# Side-chain changes in a minibinder against an ArsR-family regulator

The site on the ArsR-family regulatory protein of Methanolobus halotolerans posed a problem of mixed chemistry: a binder had to cover helices rich in leucine, isoleucine and phenylalanine while accommodating the glutamates at their margins. The starting design was a three-helix minibinder of 76 residues. All structures and binding changes described here were predicted by computation, and none was measured.

Target sequence: MLQLKPGGETLKNKSLMEVLFESEVRTESLILLKEKSKDMRTLSTQLGVQEQTLSPHLKLLQDYHLIGNHSDTYELTTIGMLLVEKFASLIDILDKAESRETMQVIQVTAKCLLQE

Starting binder: SNEIGKAAMKAYTELAAGRTDDQVAAIKLREKAKLVAIYNATPKGSKENLDAERQIAVVDFMYLVNQVSKYLKANN

Folding the sequences together gives this model.
């Protein structure tokens, strides 16, 4: 039924990459939830944003099945944890390089993928 | 950490332009195979070995995102 709401929204479907990384609020929420489940107030405080600002981001993460909400406590789903753990692992590997080299690695990888 | 994610997002978006999820996945698997061959053929800890390891990690993350995206589309 998602495709039955074409007239109400200008940007209907974000890619999963956009959901994960377009907003620092969403990325940092996922990283914080890797530690443990947290309620809205705790996330809002740790992120330094108002709950009103945070709420639509958490709903988007929930709509993409990356987080769940039980009694106003948020937790990563299995899929959410898989993505966040893999991203953390990537960061660990890349942090052993200097910042400039880290961006070059990503750029070289993208170039190789695009030429295929 | 946020810069890395945004760079990965840009790279993935460019790769996916005009391609199906299956085409993107196939490209990633083929590129990973080349990188693994380099990783196995180079002295451990050499620049080439470390660069291959890092590039494999980037491809692995992008592949996981691709597979999750396919799963979510198929099941939602």
């Amino acid at each position: 039924m998602l495709q039955l709401k074409p007239g109400g929204e200008t940007l209907k479907n974000k890619s999963l990459m956009e959901v994960l990384f377009e907003s620092e609020v969403r990325t940092e929420s996922l990283i914080l939830l890797k530690e443990k489940s947290k309620d809205m107030r705790t996330l809002s405080t740790q992120l330094g944003v108002q709950e009103q600002t945070l709420s639509p981001h958490l709903k988007l993460l929930q709509d993409y099945h990356l987080i769940g909400n039980h009694s106003d406590t948020y937790e990563l789903t299995t899929i959410g944890m898989l993505l966040v753990e893999k991203f953390a692992s990537l960061i660990d590997i890349l942090d052993k390089a200097e910042s400039r080299e880290t961006m070059q690695v990503i750029q070289v990888t993208a170039k190789c993928l695009l030429q295929e | 950490s946020n810069e890395i994610g945004k760079a990965a997002m840009k790279a993935y978006t460019e790769l996916a332009a005009g391609r199906t999820d299956d085409q993107v996945a196939a490209i990633k698997l083929r590129e990973k195979a080349k990188l693994v061959a380099i990783y196995n053929a180079t002295p451990k800890g050499s620049k080439e070995n470390l660069d291959a390891e890092r590039q494999i990690a980037v491809v692995d993350f992008m592949y996981l995102v691709n597979q999750v995206s396919k799963y979510l589309k198929a099941n939602n």

Each design was compared with the parent sequence, the best one found up to that point. Changed residues belong to the binder, and the residues they contact belong to the target.

## 1. Q55->R

Binder Q55, in helix 3, grazed target V105, V108 and T109. Computed binding for Q55->R was essentially unaltered, and the parent sequence stayed. Arginine rested against V108, a contact that apparently added little.

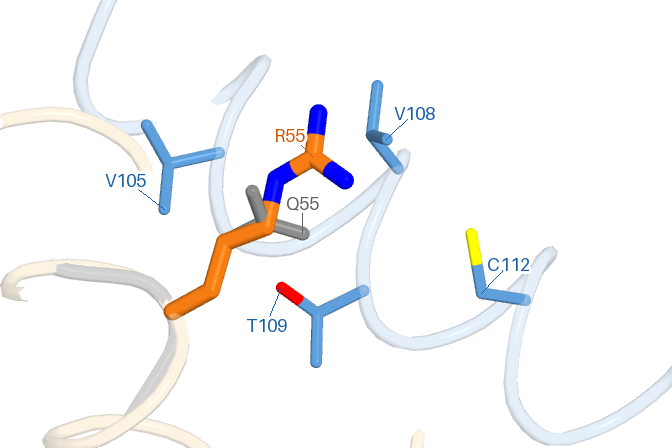
Q55->R near target V105, V108 and T109, with the old side chain gray, the new one orange and target residues blue. Throughout, dashed lines are the polar contacts of just the one model drawn; the text follows the consensus of the predictions, so the two can differ.

## 2. N2->F

Binder N2, in helix 1, hydrogen-bonded to target E24. The predicted grip of the N2->F variant neither tightened nor loosened, so it was not retained. The ring lay along S23, E24 and T27, perhaps offsetting the lost hydrogen bond.

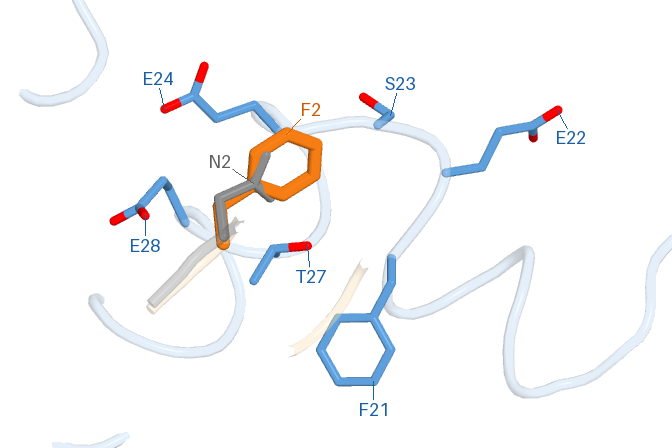
N2->F beside target S23, E24 and T27.

## 3. E3->Q and R54->F

Binder E3 brushed target M103, while R54 in helix 3 stretched across I93, L94, A97 and V105. The binder bearing both changes was predicted to fall far short of the parent sequence. Q3 remained marginal, and F54 gained L90 and I106 but lost A97. A rigid ring may have suited this spot poorly, although its effect was not isolated.

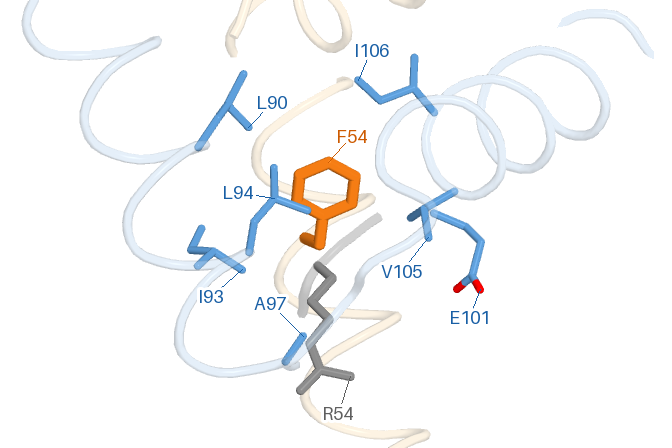
R54->F among target L90, I93, L94, A97 and V105.

## 4. M9->I and L64->F

Binder M9 lay against target M17, E18, F21 and E22, and L64 against L82, L83 and K86. Computed binding for the pair was much weaker. Both replacements kept their partners, but the binder's N-terminal end lost contacts with E24, I91 and L94. Either new shape could have disturbed the fit.

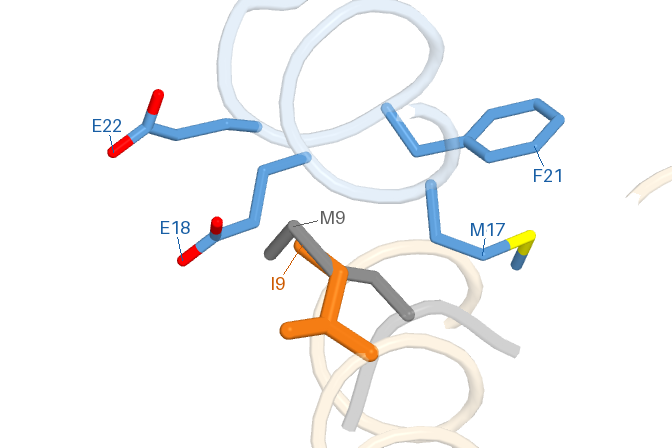
M9->I beside target M17, E18, F21 and E22.

## 5. N2->S and A11->E

Binder N2 bonded to target E24, and A11 sat against A110. The modelled grip of this variant loosened sharply. The binder shifted, S2 made a backbone hydrogen bond with D95, and E11 only skimmed Q107. A carboxylate was plausibly awkward in a small nonpolar contact, though serine may have contributed.

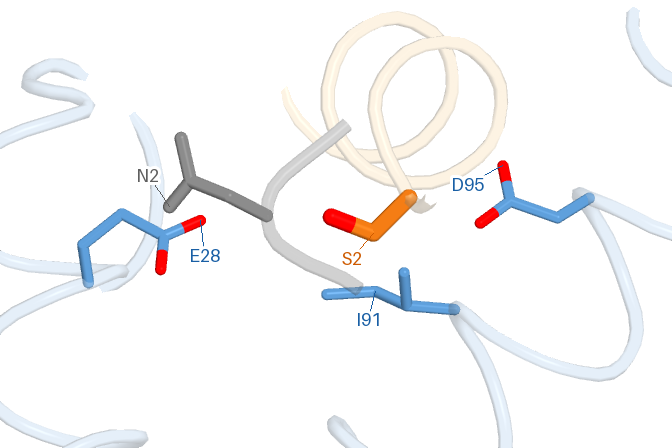
N2->S near target E28, I91 and D95, with the old binder laid onto the new pose.

## 6. I27->E and K34->N

In helix 2, binder I27 touched target L113 and E116, while K34 had no lasting partner. The binder bearing these changes greatly underperformed the parent sequence in the prediction. E27 kept both neighbours, and N34 stayed clear of the target. Placing an acid beside a leucine and another acid was a likely cost, though not separately tested.

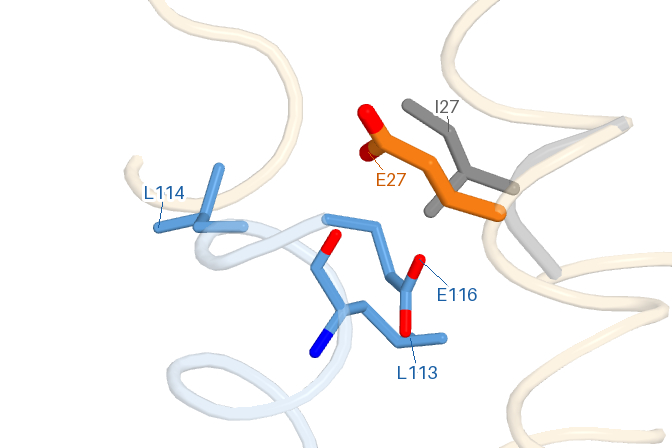
I27->E beside target L113, L114 and E116.

## 7. V58->I and Y71->A

In helix 3, binder V58 met target T109, and Y71 covered I79. Much weaker binding was computed for the combination. I58 additionally reached L90, A71 lost touch with the target, and the binder moved, bringing its E3 near the like-charged target E24. Added bulk at one position or lost cover at the other could have been responsible.

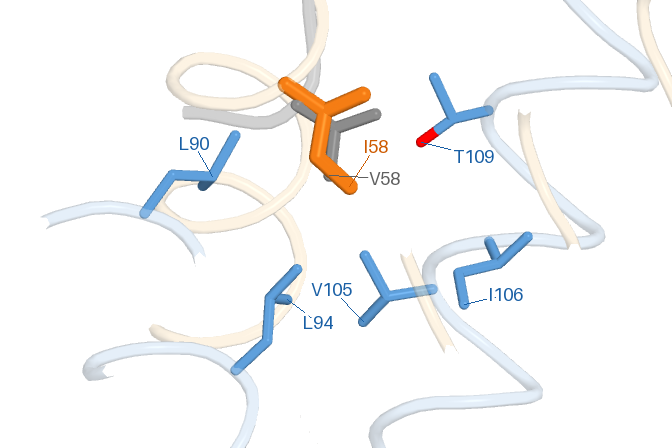
V58->I near target L90 and T109.

## 8. R54->H

Binder R54 spanned target I93, L94, A97 and V105. The predicted grip of the R54->H variant slackened greatly. Histidine retained only I93, and binder A57 lost that same partner. As with phenylalanine, a ring seemed a poor substitute for arginine's long, flexible chain.

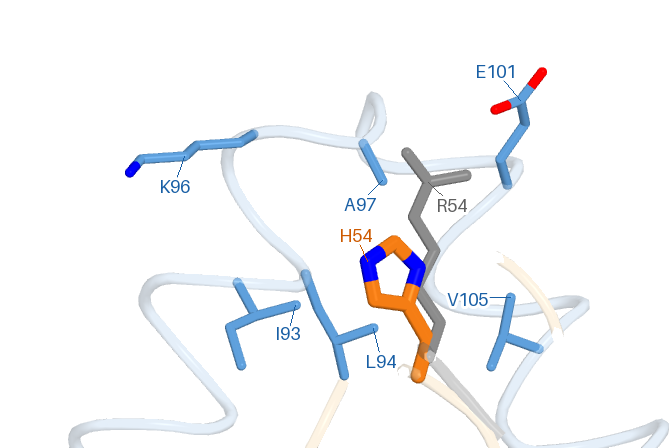
R54->H near target I93, L94, A97 and V105.

## 9. I4->V

Binder I4, in helix 1, nestled among target I91, L94, T102 and I106. The binder bearing I4->V was predicted to perform like the parent sequence, which was kept. Valine lost T102 but held the hydrophobic partners, suggesting that these mattered more.

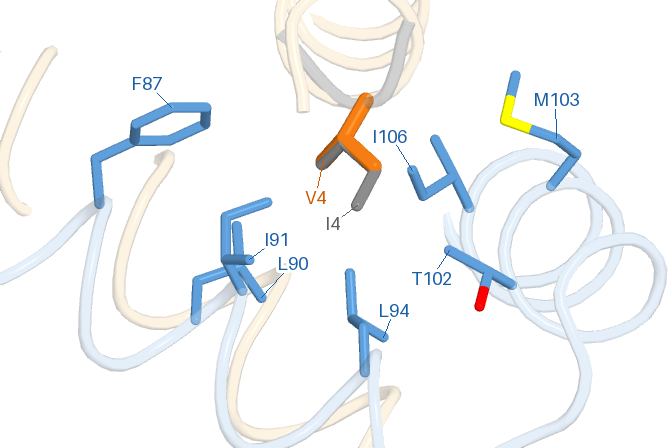
I4->V among target I91, L94, T102 and I106.

## 10. M9->K

Binder M9 contacted target M17, E18, F21 and E22. Computed binding for M9->K was far weaker. Lysine kept M17 and E18, lost F21 and E22, and formed no salt bridge. Despite the nearby acids, this position appeared to favor methionine's flexible, nonpolar chain.

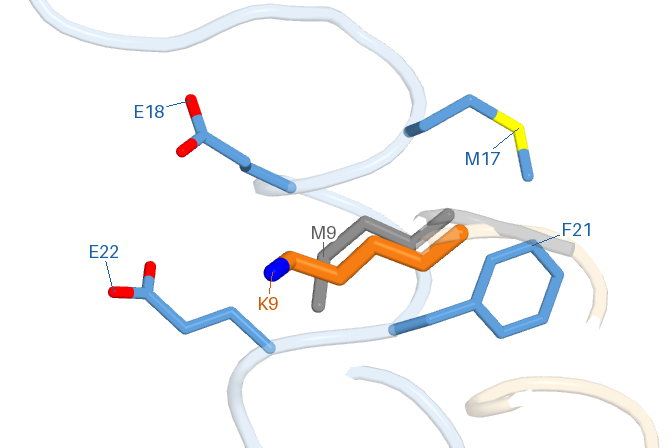
M9->K beside target M17, E18, F21 and E22.

## 11. N2->D and V68->W

Binder N2 bonded to target E24, and V68 in helix 3 fitted between L16, I79 and L83. The variant's expected grip loosened severely. No reliable bound arrangement emerged, so new contacts could not be assigned. Repulsion between aspartate and E24, or crowding by tryptophan, remained conjectures.

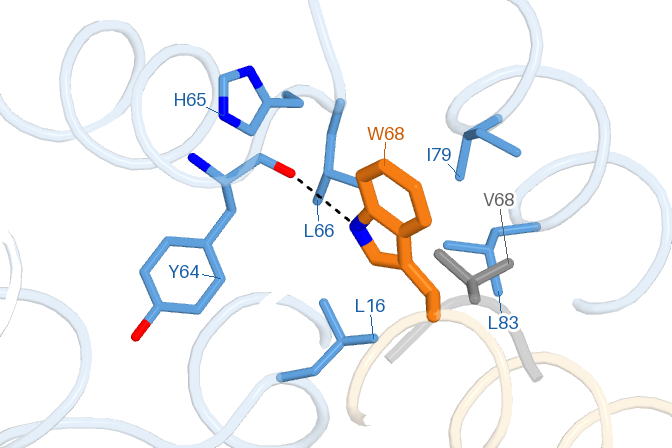
V68->W with target L16, I79 and L83.

## 12. L64->F and L72->K

Binder L64 adjoined target L82, L83 and K86, and L72 leaned on H65. The binder bearing both changes trailed the parent sequence by a wide predicted margin. F64 kept its neighbours, while K72 traded the H65 contact for a hydrogen bond to the Y64 backbone. This repeated setback with L64->F cast suspicion on the ring without isolating it.

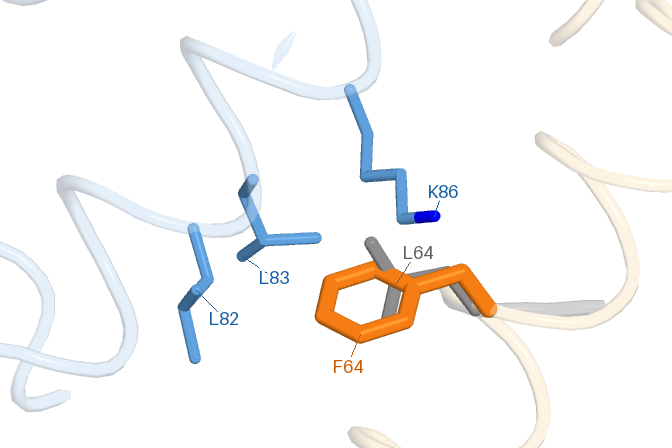
L64->F against target L82, L83 and K86.

## 13. N2->K and L64->I

Binder N2 hydrogen-bonded to target E24, and L64 touched L82, L83 and K86. Computed binding for this pair fell steeply. K2 formed a salt bridge with E24, and binder R54 gained one with E101, but I64 lost L83. Leucine's particular shape may have mattered more than the added charge pairs.

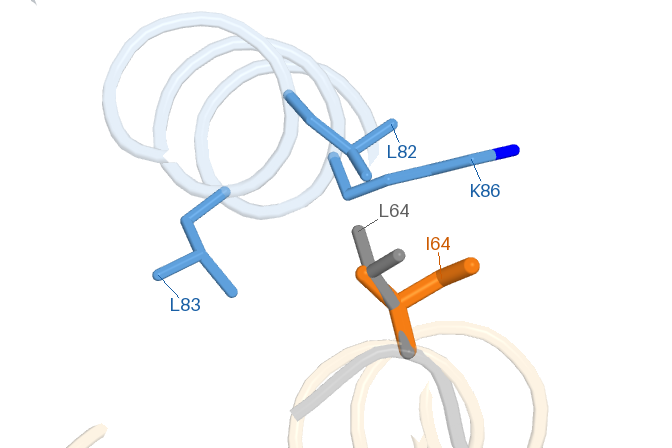
L64->I against target L82, L83 and K86.

## 14. V65->G

Binder V65, in helix 3, rested on target L16 and M17. The modelled grip of the V65->G variant loosened greatly. Glycine scarcely reached either residue, probably leaving a hydrophobic gap and also making the helix less stable.

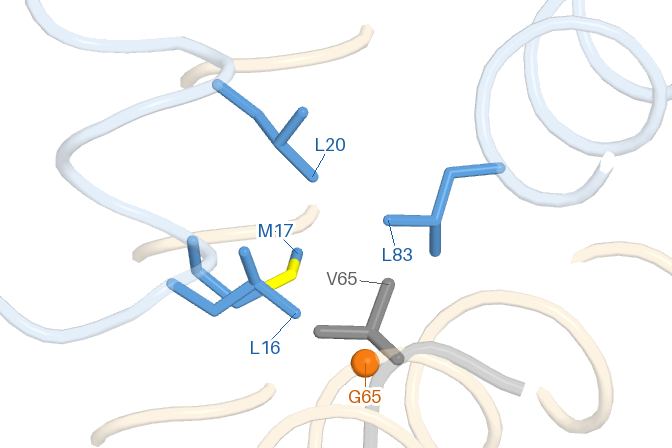
V65->G near target L16, M17, L20 and L83.

## 15. A8->I

Binder A8, in helix 1, made only glancing contact with target M17 and I106. The binder bearing A8->I was predicted to outperform the parent sequence and replaced it. Isoleucine engaged both residues, probably filling nonpolar space that alanine had left empty. Binder N2 also switched its hydrogen bond from target E24 to E28.

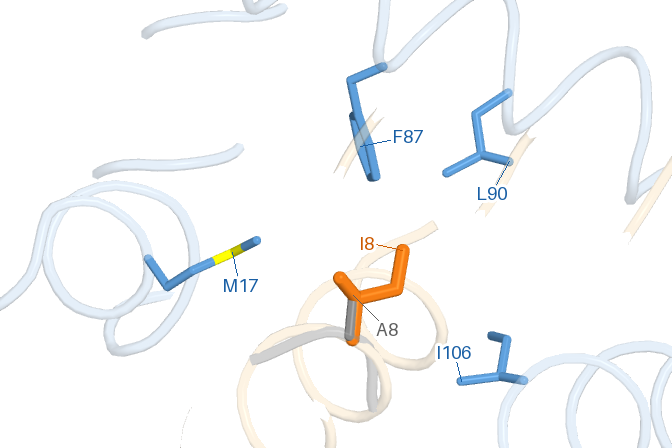
A8->I among target M17, F87, L90 and I106.

## 16. R54->L and K73->D

Binder R54 lay across target I93, L94, A97 and V105, and K73 touched M1. Weaker binding was computed for these changes, and they were dropped. L54 lost A97, as the other replacements there had, and D73 had no persistent partner. Shorter reach at position 54 was a possible cause, inseparable from the charge reversal at 73.

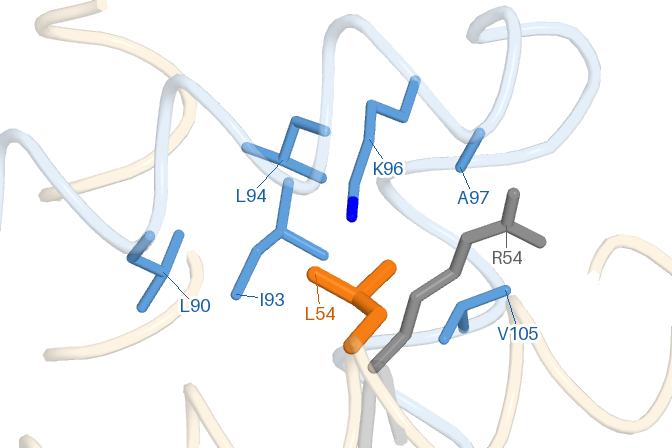
R54->L near target I93, L94, A97 and V105.

## 17. M62->F and L72->I

In helix 3, binder M62 lightly touched target M17 and L113, and L72 contacted H65. The predicted grip of this variant loosened. F62 engaged M17 and L113 more fully, while I72 moved from H65 to L16. These contacts did not clearly explain the decline.

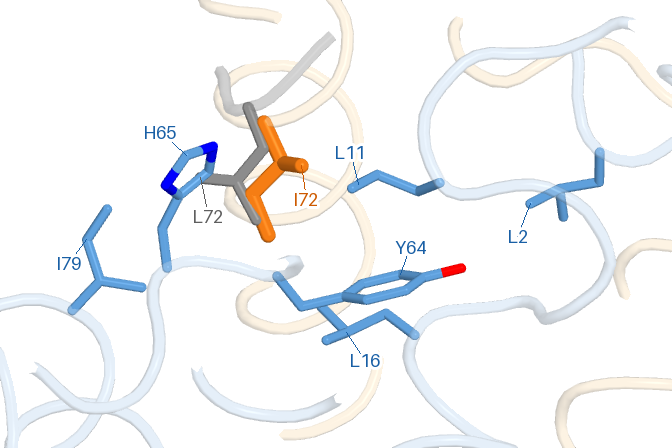
L72->I near target L16, Y64 and H65.

## 18. N2->F and K28->L

Binder N2 touched target E24 and bonded to E28, while K28 in helix 2 grazed L113. The binder bearing both changes surpassed the parent sequence in predicted binding and took its place. F2 spread over E22, S23, E24 and T27, and L28 settled against L113. The earlier neutral result for N2->F pointed toward the new leucine contact, but that design lacked I8, and K28->L was never tried alone.

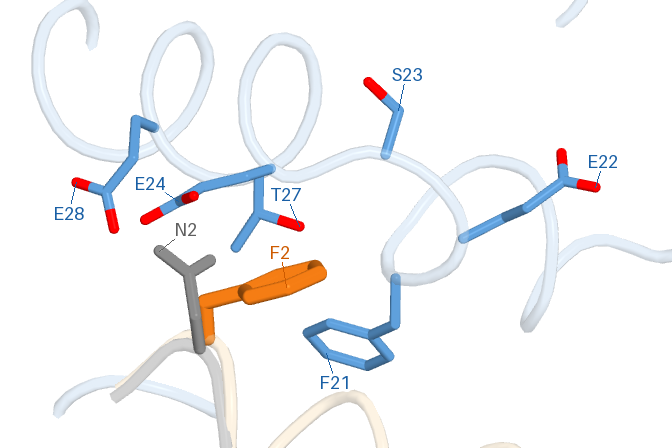
N2->F along target E22, S23, E24 and T27.

## 19. S69->L

Binder S69, in helix 3, touched target L16. Computed binding for S69->L was about the same, and the change was not kept. Leucine met the same residue, and binder V65 gained L20. L16 was perhaps already adequately covered.

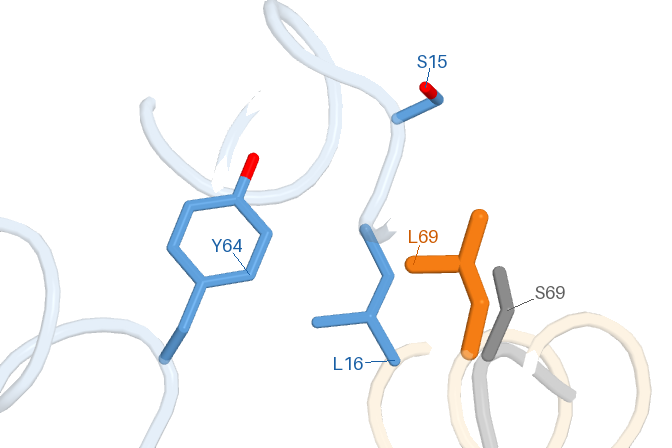
S69->L near target S15, L16 and Y64.

## What the predictions favored

The best design carried N2->F, A8->I and K28->L. It had a confidently modelled interface and was predicted to bind far better than the starting design.

Final binder: SFEIGKAIMKAYTELAAGRTDDQVAAILLREKAKLVAIYNATPKGSKENLDAERQIAVVDFMYLVNQVSKYLKANN

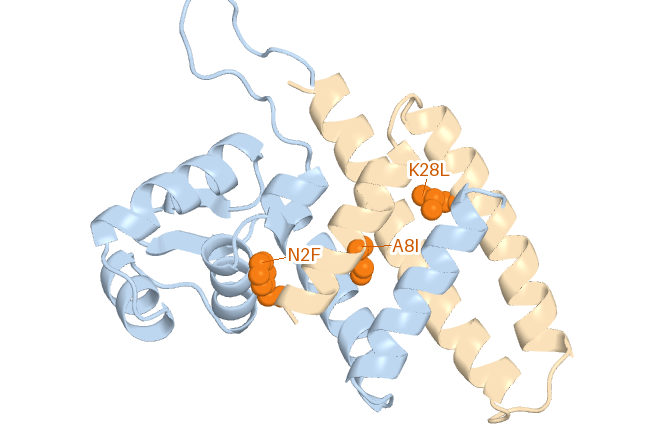
The final complex, with the target pale blue, the binder pale orange and side chains that differ from the start as orange spheres.

The predictions favored nonpolar side chains fitted closely to the target. In binder helix 1, these were isoleucine or valine at 4 against target I91 and L94, isoleucine at 8 between M17 and I106, and methionine at 9 over F21. Phenylalanine was acceptable at 2. In helix 2, binder I27 and L28 covered target L113.

In helix 3, the favored pattern kept the long arginine at 54 near target L94 and V105, and valine at 65 on L16 and M17. Binder F61, never varied, lay among target M17, F21, K86, F87 and L90. Binder L64, V68 and Y71 covered the patch around target I79, L82 and L83, although support for keeping them came only from paired changes.

The clearest changes to avoid were lysine at 9, histidine at 54 and glycine at 65. Paired changes also argued, less directly, against acids at 11 and 27 and extra bulk at 64 and 68. Overall, the predictions favored filling nonpolar gaps while preserving the side chains that already fitted.